Client: A phenylalanine sits among helices at the site I care about on my target, a DUF2019 domain-containing protein from Eubacteriales. What does a nanobody need to bind there?

The target: MSDINAIILEFVDASINNGIAQENGNSNQANKFYRVIQKKIKWLNEHGEICNPIFLKLLHHENDYVRYYTACALLHAKNNDALDTLLALTEKKGLVGFSSKMTIKEYKEGNI

My starting nanobody: QVQLQESGGGLVQSGGSLRLSCAASRNTFIIANMGWYRQAPGNQRELVASIIDDVSTDYVDSVKGRFTISRDIAENTVYLQMNSLNPEDTAVYYCKGMFFTPLGFLDYWGKGTQVTVSS

Backbone model:
Amino acid sequence: MSDINAIILEFVDASINNGIAQENGNSNQANKFYRVIQKKIKWLNEHGEICNPIFLKLLHHENDYVRYYTACALLHAKNNDALDTLLALTEKKGLVGFSSKMTIKEYKEGNI
Amino acid sequence: QVQLQESGGGLVQSGGSLRLSCAASRNTFIIANMGWYRQAPGNQRELVASIIDDVSTDYVDSVKGRFTISRDIAENTVYLQMNSLNPEDTAVYYCKGMFFTPLGFLDYWGKGTQVTVSS
Repeated sequence: MSDINAIILEFVDASINNGIAQENGNSNQANKFYRVIQKKIKWLNEHGEICNPIFLKLLHHENDYVRYYTACALLHAKNNDALDTLLALTEKKGLVGFSSKMTIKEYKEGNI
Repeated sequence: QVQLQESGGGLVQSGGSLRLSCAASRNTFIIANMGWYRQAPGNQRELVASIIDDVSTDYVDSVKGRFTISRDIAENTVYLQMNSLNPEDTAVYYCKGMFFTPLGFLDYWGKGTQVTVSS
């Protein structure tokens, strides 16, 4: 209960800060937060919480990087809303739109 | 491993133009943010221009209106068109790419190309 809420809050915070670092070209900071994001996704998978309704709602978060990383985490869970979220994100300018386009391409090609 | 290869540097007279190119050696990872940096002797390396996607650009004030960054995403190449060069633009110019990989975002730097502007 409290553990999953903390995990999701940390995932959201790290996703927002990763986005800021990417946009500023600060790869060290981007990687710092990317590693946090990946740890939280791993925790959710290991504890059977990847489809928790609170996490799923993040596909509609106001921050596009939160949406992006939530969608990426759900691609392998066979979640149809995840792909739709990535498709919608492709319309965004900048790195999140570009990353979404490339993620969809690699997913459809079976590379991820 | 990604390698960045700069080209297009050289000696030019004041008022002249040069076009720098930077090509990535592999086409397997997304180039998330590309930029040109420069370093004159005795100075710190400074950002000159950066580009996100093929439209979102940023420039240091001293080159605005004279330099133009652009990219060819399909060829993983970024360009820097440098017009109205003056001797204070003399520096080694480095290409930097921030690449998305499954392991995170990695910075790759080119080896640099010398730009020398004579008066």

Consultant: The structures and outcomes I describe are computed predictions, plausible but not verified by experiment. Numbering runs sequentially along each chain, without an antibody scheme. Each mutant is made from, and compared with, the best design so far, the incumbent.

Client: What about changing the binder's phenylalanine 105 to isoleucine and aspartate 107 to threonine, both in CDR3?

Consultant: That is predicted to weaken binding, so the start remains the incumbent. The loop loses an aromatic ring and a negative charge, but neither design has a reliable position on the target, so contacts cannot explain the result.

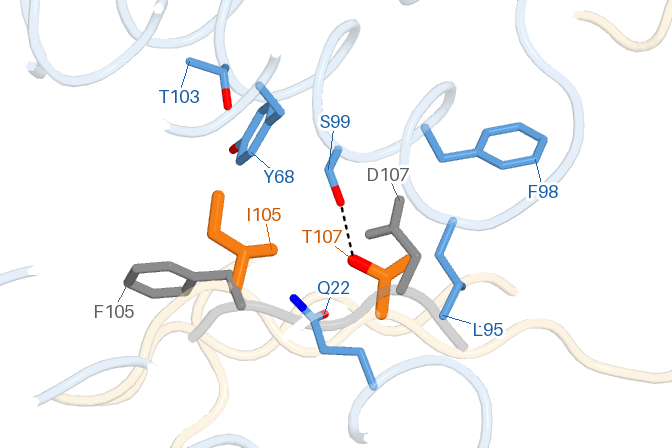
Phenylalanine 105 to isoleucine and aspartate 107 to threonine, old binder overlaid on the new pose, with old side chains gray, new ones orange and target residues, including Gln22 and Phe98, blue. Dashes in these pictures mark polar contacts in a single prediction; a bond that most other predictions lack is treated as absent in the text.

Client: And isoleucine 31 to threonine in CDR1, with phenylalanine 100 to tyrosine in CDR3?

Consultant: Binding is again predicted to weaken. Both substitutions add a hydroxyl at a hydrophobic position, but without a trustworthy placement I cannot say what those groups meet.

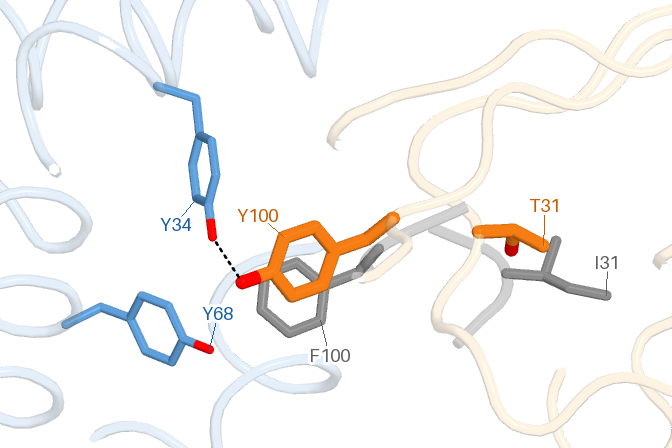
Phenylalanine 100 to tyrosine and isoleucine 31 to threonine, with target Tyr34 and Tyr68.

Client: Suppose we combine isoleucine 30 to asparagine, serine 56 to isoleucine, leucine 103 to glycine and phenylalanine 105 to tryptophan?

Consultant: This mutant is predicted to strengthen binding and becomes the incumbent, now with a defined placement. In CDR3, Trp105 lies against target Gln22 and Ala30, its backbone hydrogen-bonding to Asn31, while Gly103 grazes target Tyr34. Ile56 in CDR2 rests on target Lys93, and Asn30 in CDR1 brushes target Phe98 and Met102. The broad indole may provide an anchor, though no substitution can be credited alone.

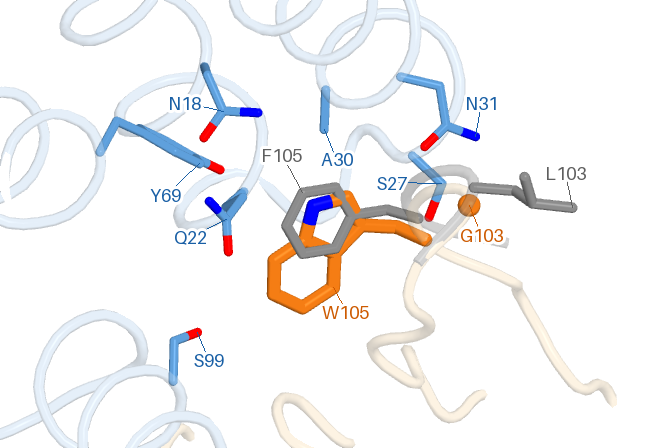
Phenylalanine 105 to tryptophan and leucine 103 to glycine, with target Gln22, Ala30 and Asn31.

Client: How does phenylalanine 100 to leucine fare with glycine 103 to leucine?

Consultant: It is predicted to weaken binding greatly. Binder Phe100 lightly touches target Tyr34 and Tyr68, and Gly103 skims Tyr34; the mutant has no dependable placement. Glycine may allow a bend or close approach that leucine hinders.

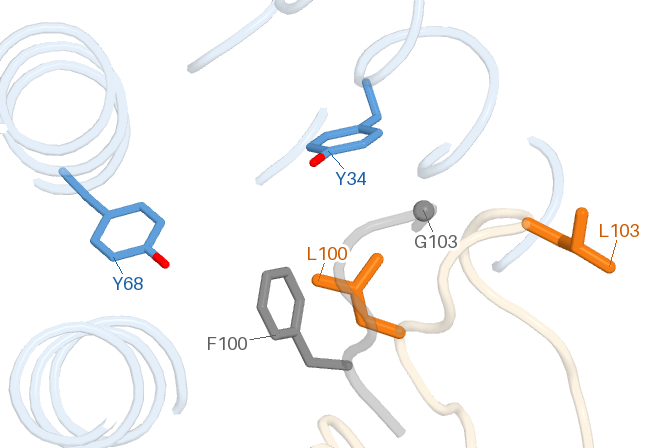
Phenylalanine 100 to leucine and glycine 103 to leucine, with target Tyr34 and Tyr68.

Client: What if glycine 103 to leucine comes with alanine 32 to valine?

Consultant: Much weaker binding is predicted here too. Ala32 in CDR1 nestles against target Leu95 and Phe98, and the mutant no longer docks convincingly. Branched valine may crowd that spot, although Leu103 could account for the loss.

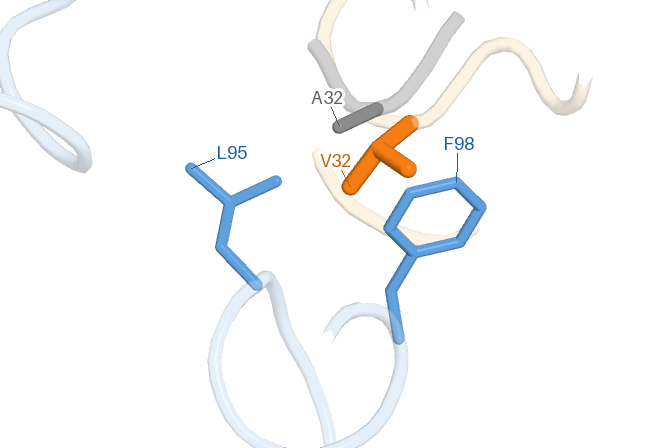
Alanine 32 to valine, overlaid on the earlier pose beside target Leu95 and Phe98.

Client: Lysine 96 to leucine and aspartate 107 to asparagine?

Consultant: The pair is predicted to weaken binding. In CDR3, Lys96 hydrogen-bonds to the backbone of target Gly25, and Asp107 to target Ser27. The mutant's position is uncertain, perhaps because leucine's side chain cannot donate that bond and neutral asparagine accepts one less strongly.

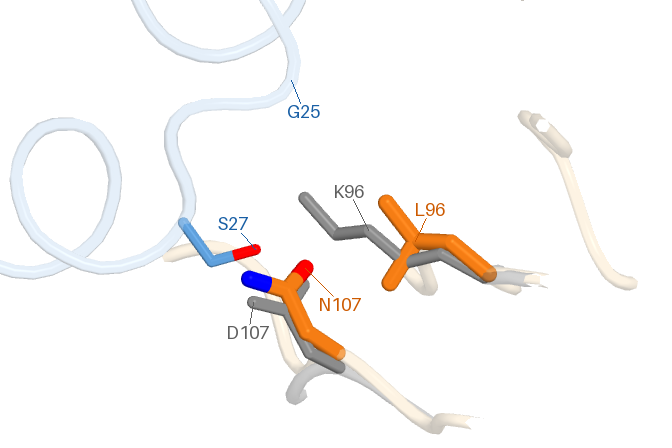
Aspartate 107 to asparagine and lysine 96 to leucine, overlaid on the earlier pose beside target Gly25 and Ser27.

Client: What follows from alanine 32 to arginine plus glycine 104 to tyrosine?

Consultant: A large predicted weakening, with no clear placement. Arginine brings length and charge where alanine meets the target's hydrophobic Leu95 and Phe98, a likely mismatch. Binder Gly104 only grazes target Asn31 and Tyr34, and tyrosine's share is unknown.

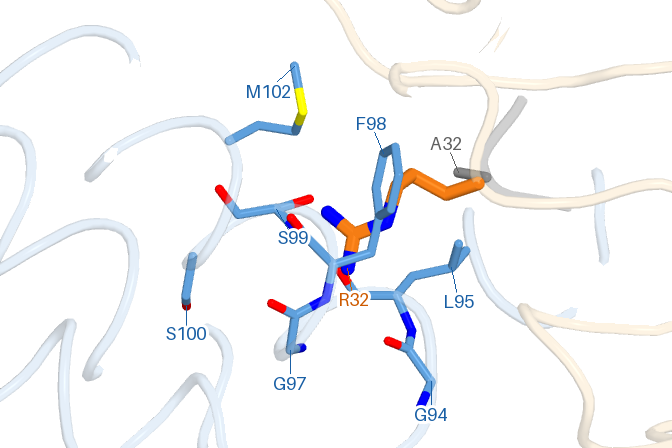
Alanine 32 to arginine, overlaid on the earlier pose beside target Leu95, Phe98 and Met102.

Client: And proline 102 to phenylalanine with aspartate 107 to glutamate?

Consultant: These CDR3 substitutions are predicted to weaken binding, leaving the incumbent in place. Its Pro102 backbone hydrogen-bonds to target Tyr34, and its Asp107 to target Ser27; the mutant cannot be placed reliably. Glutamate keeps the charge but may reach too far.

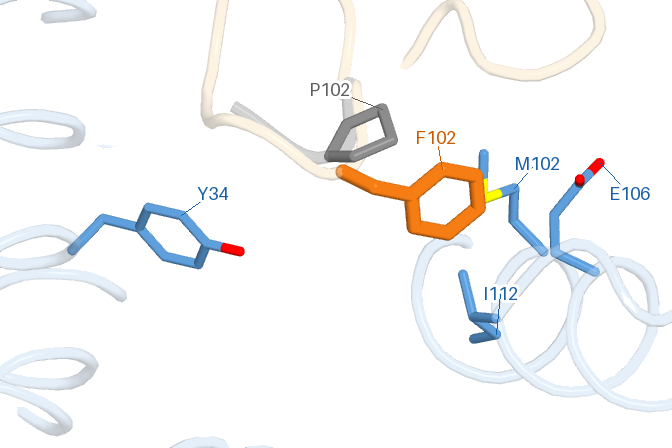
Proline 102 to phenylalanine, with target Tyr34, Met102 and Glu106.

Client: How about asparagine 33 to aspartate and threonine 101 to glutamate?

Consultant: Binding is predicted to weaken sharply. Asn33 in CDR1 brushes target Gln22, Glu23, Gly25 and Leu95, while Thr101 in CDR3 skims target Tyr34. The mutant lacks a settled position, possibly because added negative charge repels Glu23.

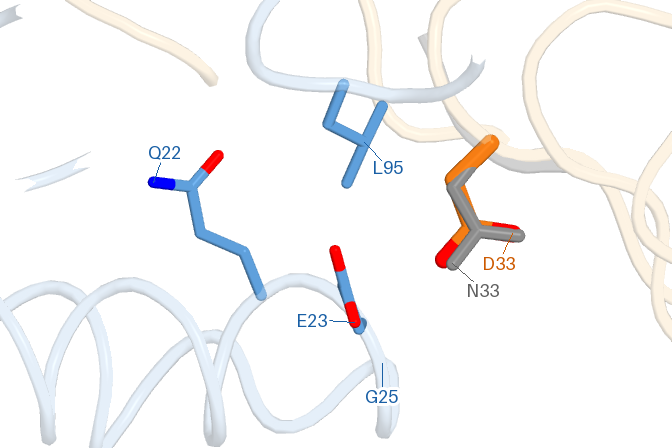
Asparagine 33 to aspartate, overlaid on the earlier pose beside target Gln22 and Glu23.

Client: Phenylalanine 29 to serine and alanine 32 to glycine, both in CDR1?

Consultant: Together they are predicted to strengthen binding, and both carry forward. Binder Phe29 has no consistent contact, whereas Ser29 lightly meets target Phe98 and Met102. Gly32 touches target Leu95 and Phe98 less than alanine does. Binder Trp105 gains packing against target Asn31, though Pro102 loses its bond to target Tyr34. A slimmer CDR1 may let the binder settle differently.

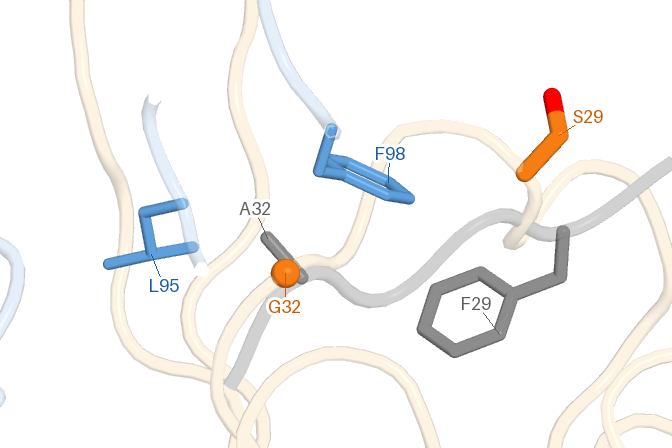
Alanine 32 to glycine and phenylalanine 29 to serine, with target Leu95 and Phe98.

Client: From there, serine 29 to threonine and glycine 32 to arginine?

Consultant: That is predicted to weaken binding severely. Light contacts with target Leu95, Phe98 and Met102 give way to an unresolved placement. Arg32 has now fared badly with different partners, suggesting that this hydrophobic patch cannot accommodate it.

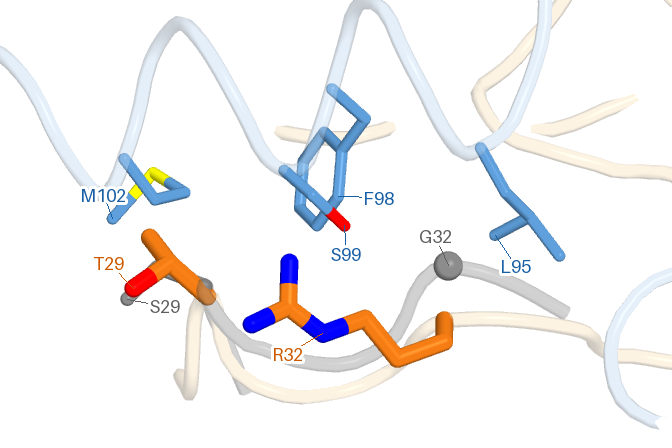
Glycine 32 to arginine and serine 29 to threonine, with target Leu95, Phe98 and Met102.

Client: What of asparagine 33 to glutamine with glycine 104 to leucine?

Consultant: Stronger binding is predicted, making this the incumbent. Binder Gln33 keeps the hydrogen bond that Asn33 by now makes to the target's Gln22 backbone. Leu104 presses against target Asn31 and Tyr34, plausibly filling space glycine leaves empty. Binder Phe100 moves from target Tyr34 to Phe98, Ser99 and Met102, while binder Met98 and Trp105 lose packing with target Ser27 and Ala30, respectively.

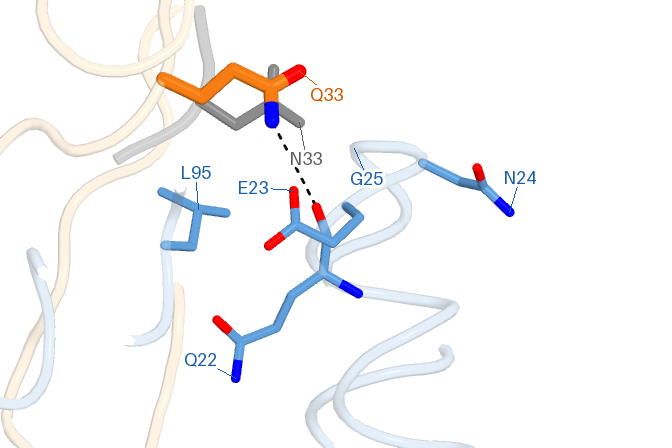
Asparagine 33 to glutamine, with target Gln22, Glu23 and Leu95.

Client: Take serine 29 to arginine, phenylalanine 100 to leucine, tryptophan 105 to phenylalanine and aspartate 107 to asparagine together.

Consultant: They are predicted to weaken binding greatly, and no credible placement remains. The incumbent's Trp105 hydrogen-bonds to target Gln22 and lies against Gln22, Ser27, Leu95 and Phe98; phenylalanine is smaller and lacks the indole NH. Binder Phe100's packing and Asp107's bond are also at stake, so the blame may be shared.

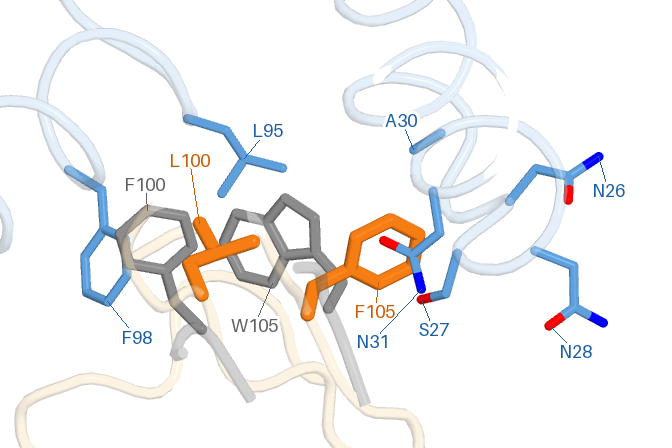
Tryptophan 105 to phenylalanine and phenylalanine 100 to leucine, overlaid on the earlier pose beside target Ser27, Asn31, Leu95 and Phe98.

Client: Threonine 101 to arginine and proline 102 to leucine?

Consultant: This pair is predicted to strengthen binding and is kept. Binder position 101 makes no lasting contact either way. Pro102 rests on target Glu106, whereas Leu102 hydrogen-bonds through its backbone to target Tyr34. Releasing proline's ring constraint may help the loop recover that bond.

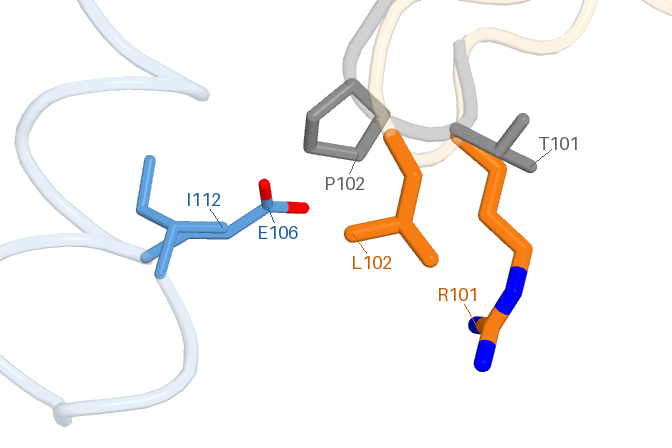
Proline 102 to leucine and threonine 101 to arginine, with target Glu106 and Ile112.

Client: And isoleucine 52 to tryptophan in CDR2, with methionine 98 to leucine in CDR3?

Consultant: Predicted binding weakens by a wide margin. Binder Ile52 fits against target Gly94 and Leu95, and binder Met98 against target Gly25; the mutant has no assured position. Packing so near the target's backbone may leave little room for a bulky ring or a new branch.

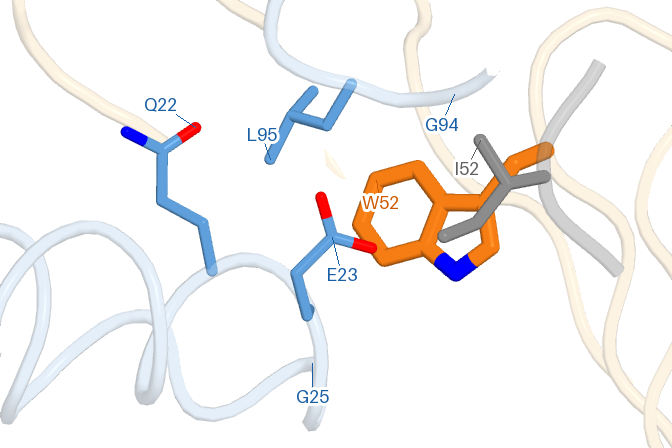
Isoleucine 52 to tryptophan, with target Glu23, Gly94 and Leu95.

Client: What about serine 29 to arginine with leucine 104 to phenylalanine?

Consultant: Predicted binding is essentially unchanged, so the incumbent stays. Binder Arg29 brushes target Phe98 and Met102 just as serine does. Phe104 keeps the packing against target Asn31 and Tyr34 and adds Arg35, without evident net benefit.

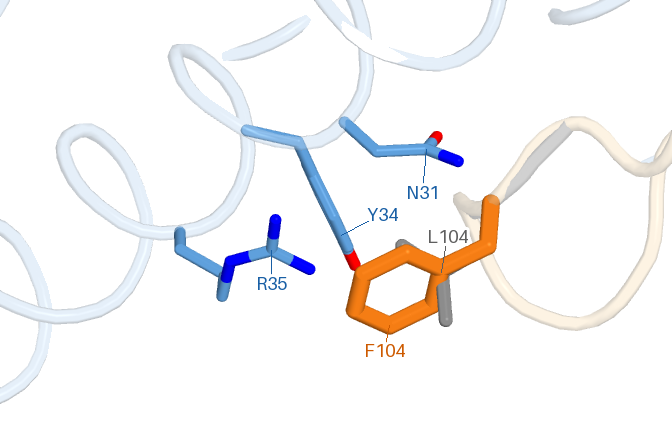
Leucine 104 to phenylalanine, with target Asn31, Tyr34 and Arg35.

Client: Phenylalanine 99 to alanine and leucine 106 to serine?

Consultant: These are predicted to strengthen binding, and both join the incumbent. Neither original CDR3 residue contacts the target consistently, nor does Ala99, and Ser106 merely grazes target Ser27. The effect may be indirect: binder Leu102 gains a backbone hydrogen bond to target Glu106 and packing against Asn111, while Phe100 loses its packing with target Phe98.

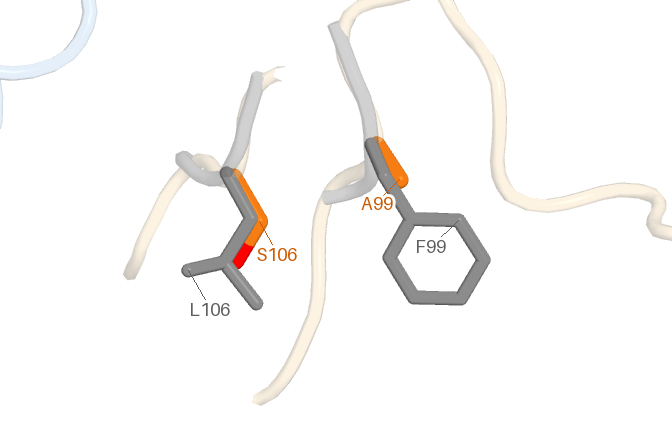
Leucine 106 to serine and phenylalanine 99 to alanine, with no target residue near enough to draw.

Client: How does phenylalanine 100 to asparagine do with glycine 103 to leucine?

Consultant: It is predicted to weaken binding substantially, and the binder shifts. Phe100's packing against target Ser99 and Met102 gives way to Asn100 hydrogen bonds with target His76 and Thr103. Position 103 leaves target Asn31 and Tyr34 for His76. The new contacts apparently cannot repay the losses: binder Leu102's bond to target Tyr34 and packing with Asn111, and Trp105's bond to target Gln22.

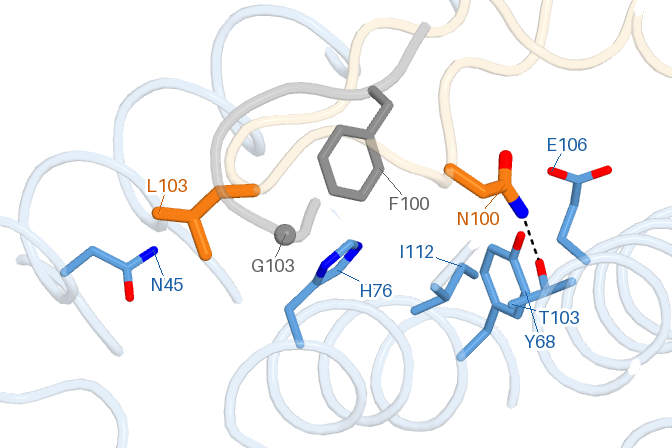
Phenylalanine 100 to asparagine and glycine 103 to leucine, old binder overlaid on the new pose, with target His76 and Thr103.

Client: Which design comes out best?

Consultant: The incumbent that gains Ala99 and Ser106, which is predicted to bind far more strongly than the start, with a confidently modelled interface. It also carries Ser29, Asn30, Gly32, Gln33, Ile56, Arg101, Leu102, Gly103, Leu104 and Trp105.

Its sequence: QVQLQESGGGLVQSGGSLRLSCAASRNTSNIGQMGWYRQAPGNQRELVASIIDDVITDYVDSVKGRFTISRDIAENTVYLQMNSLNPEDTAVYYCKGMAFRLGLWSDYWGKGTQVTVSS

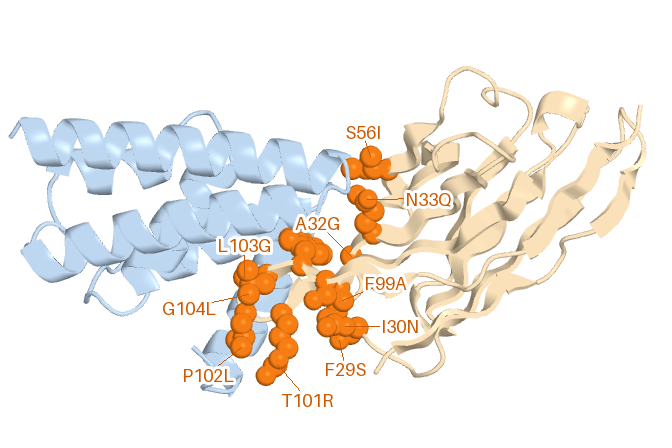
The whole final complex, target pale blue and binder pale orange, with side chains that differ from the start as orange spheres.

Client: So what does this target want from a binder?

Consultant: The substitutions come in groups, so individual preferences are inferences. The predictions favor an interface carried by CDR3, with tryptophan at 105 spanning target Gln22, Ser27, Leu95 and Phe98 and hydrogen-bonding to Gln22 and, through its backbone, Asn31. They favor phenylalanine at 100 against target Ser99 and Met102, and a sizeable hydrophobic residue at 104 against target Asn31 and Tyr34. Between them, Leu102 and Gly103 seem to let the backbone bond to target Tyr34 and Glu106.

Around that core, they favor binder Lys96 and Asp107 as hydrogen-bond partners for target Gly25 and Ser27, flexible Met98 against Gly25, and isoleucines at 52 and 56 along target Lys93 to Leu95. Binder position 32 does best tiny, and large hydrophobic residues at 29, 99 and 106 appear dispensable.

The predictions argue against bulk at binder position 32, tryptophan at 52, leucine at 103, paired acidic residues at 33 and 101, and replacing Phe100, Trp105 or Asp107.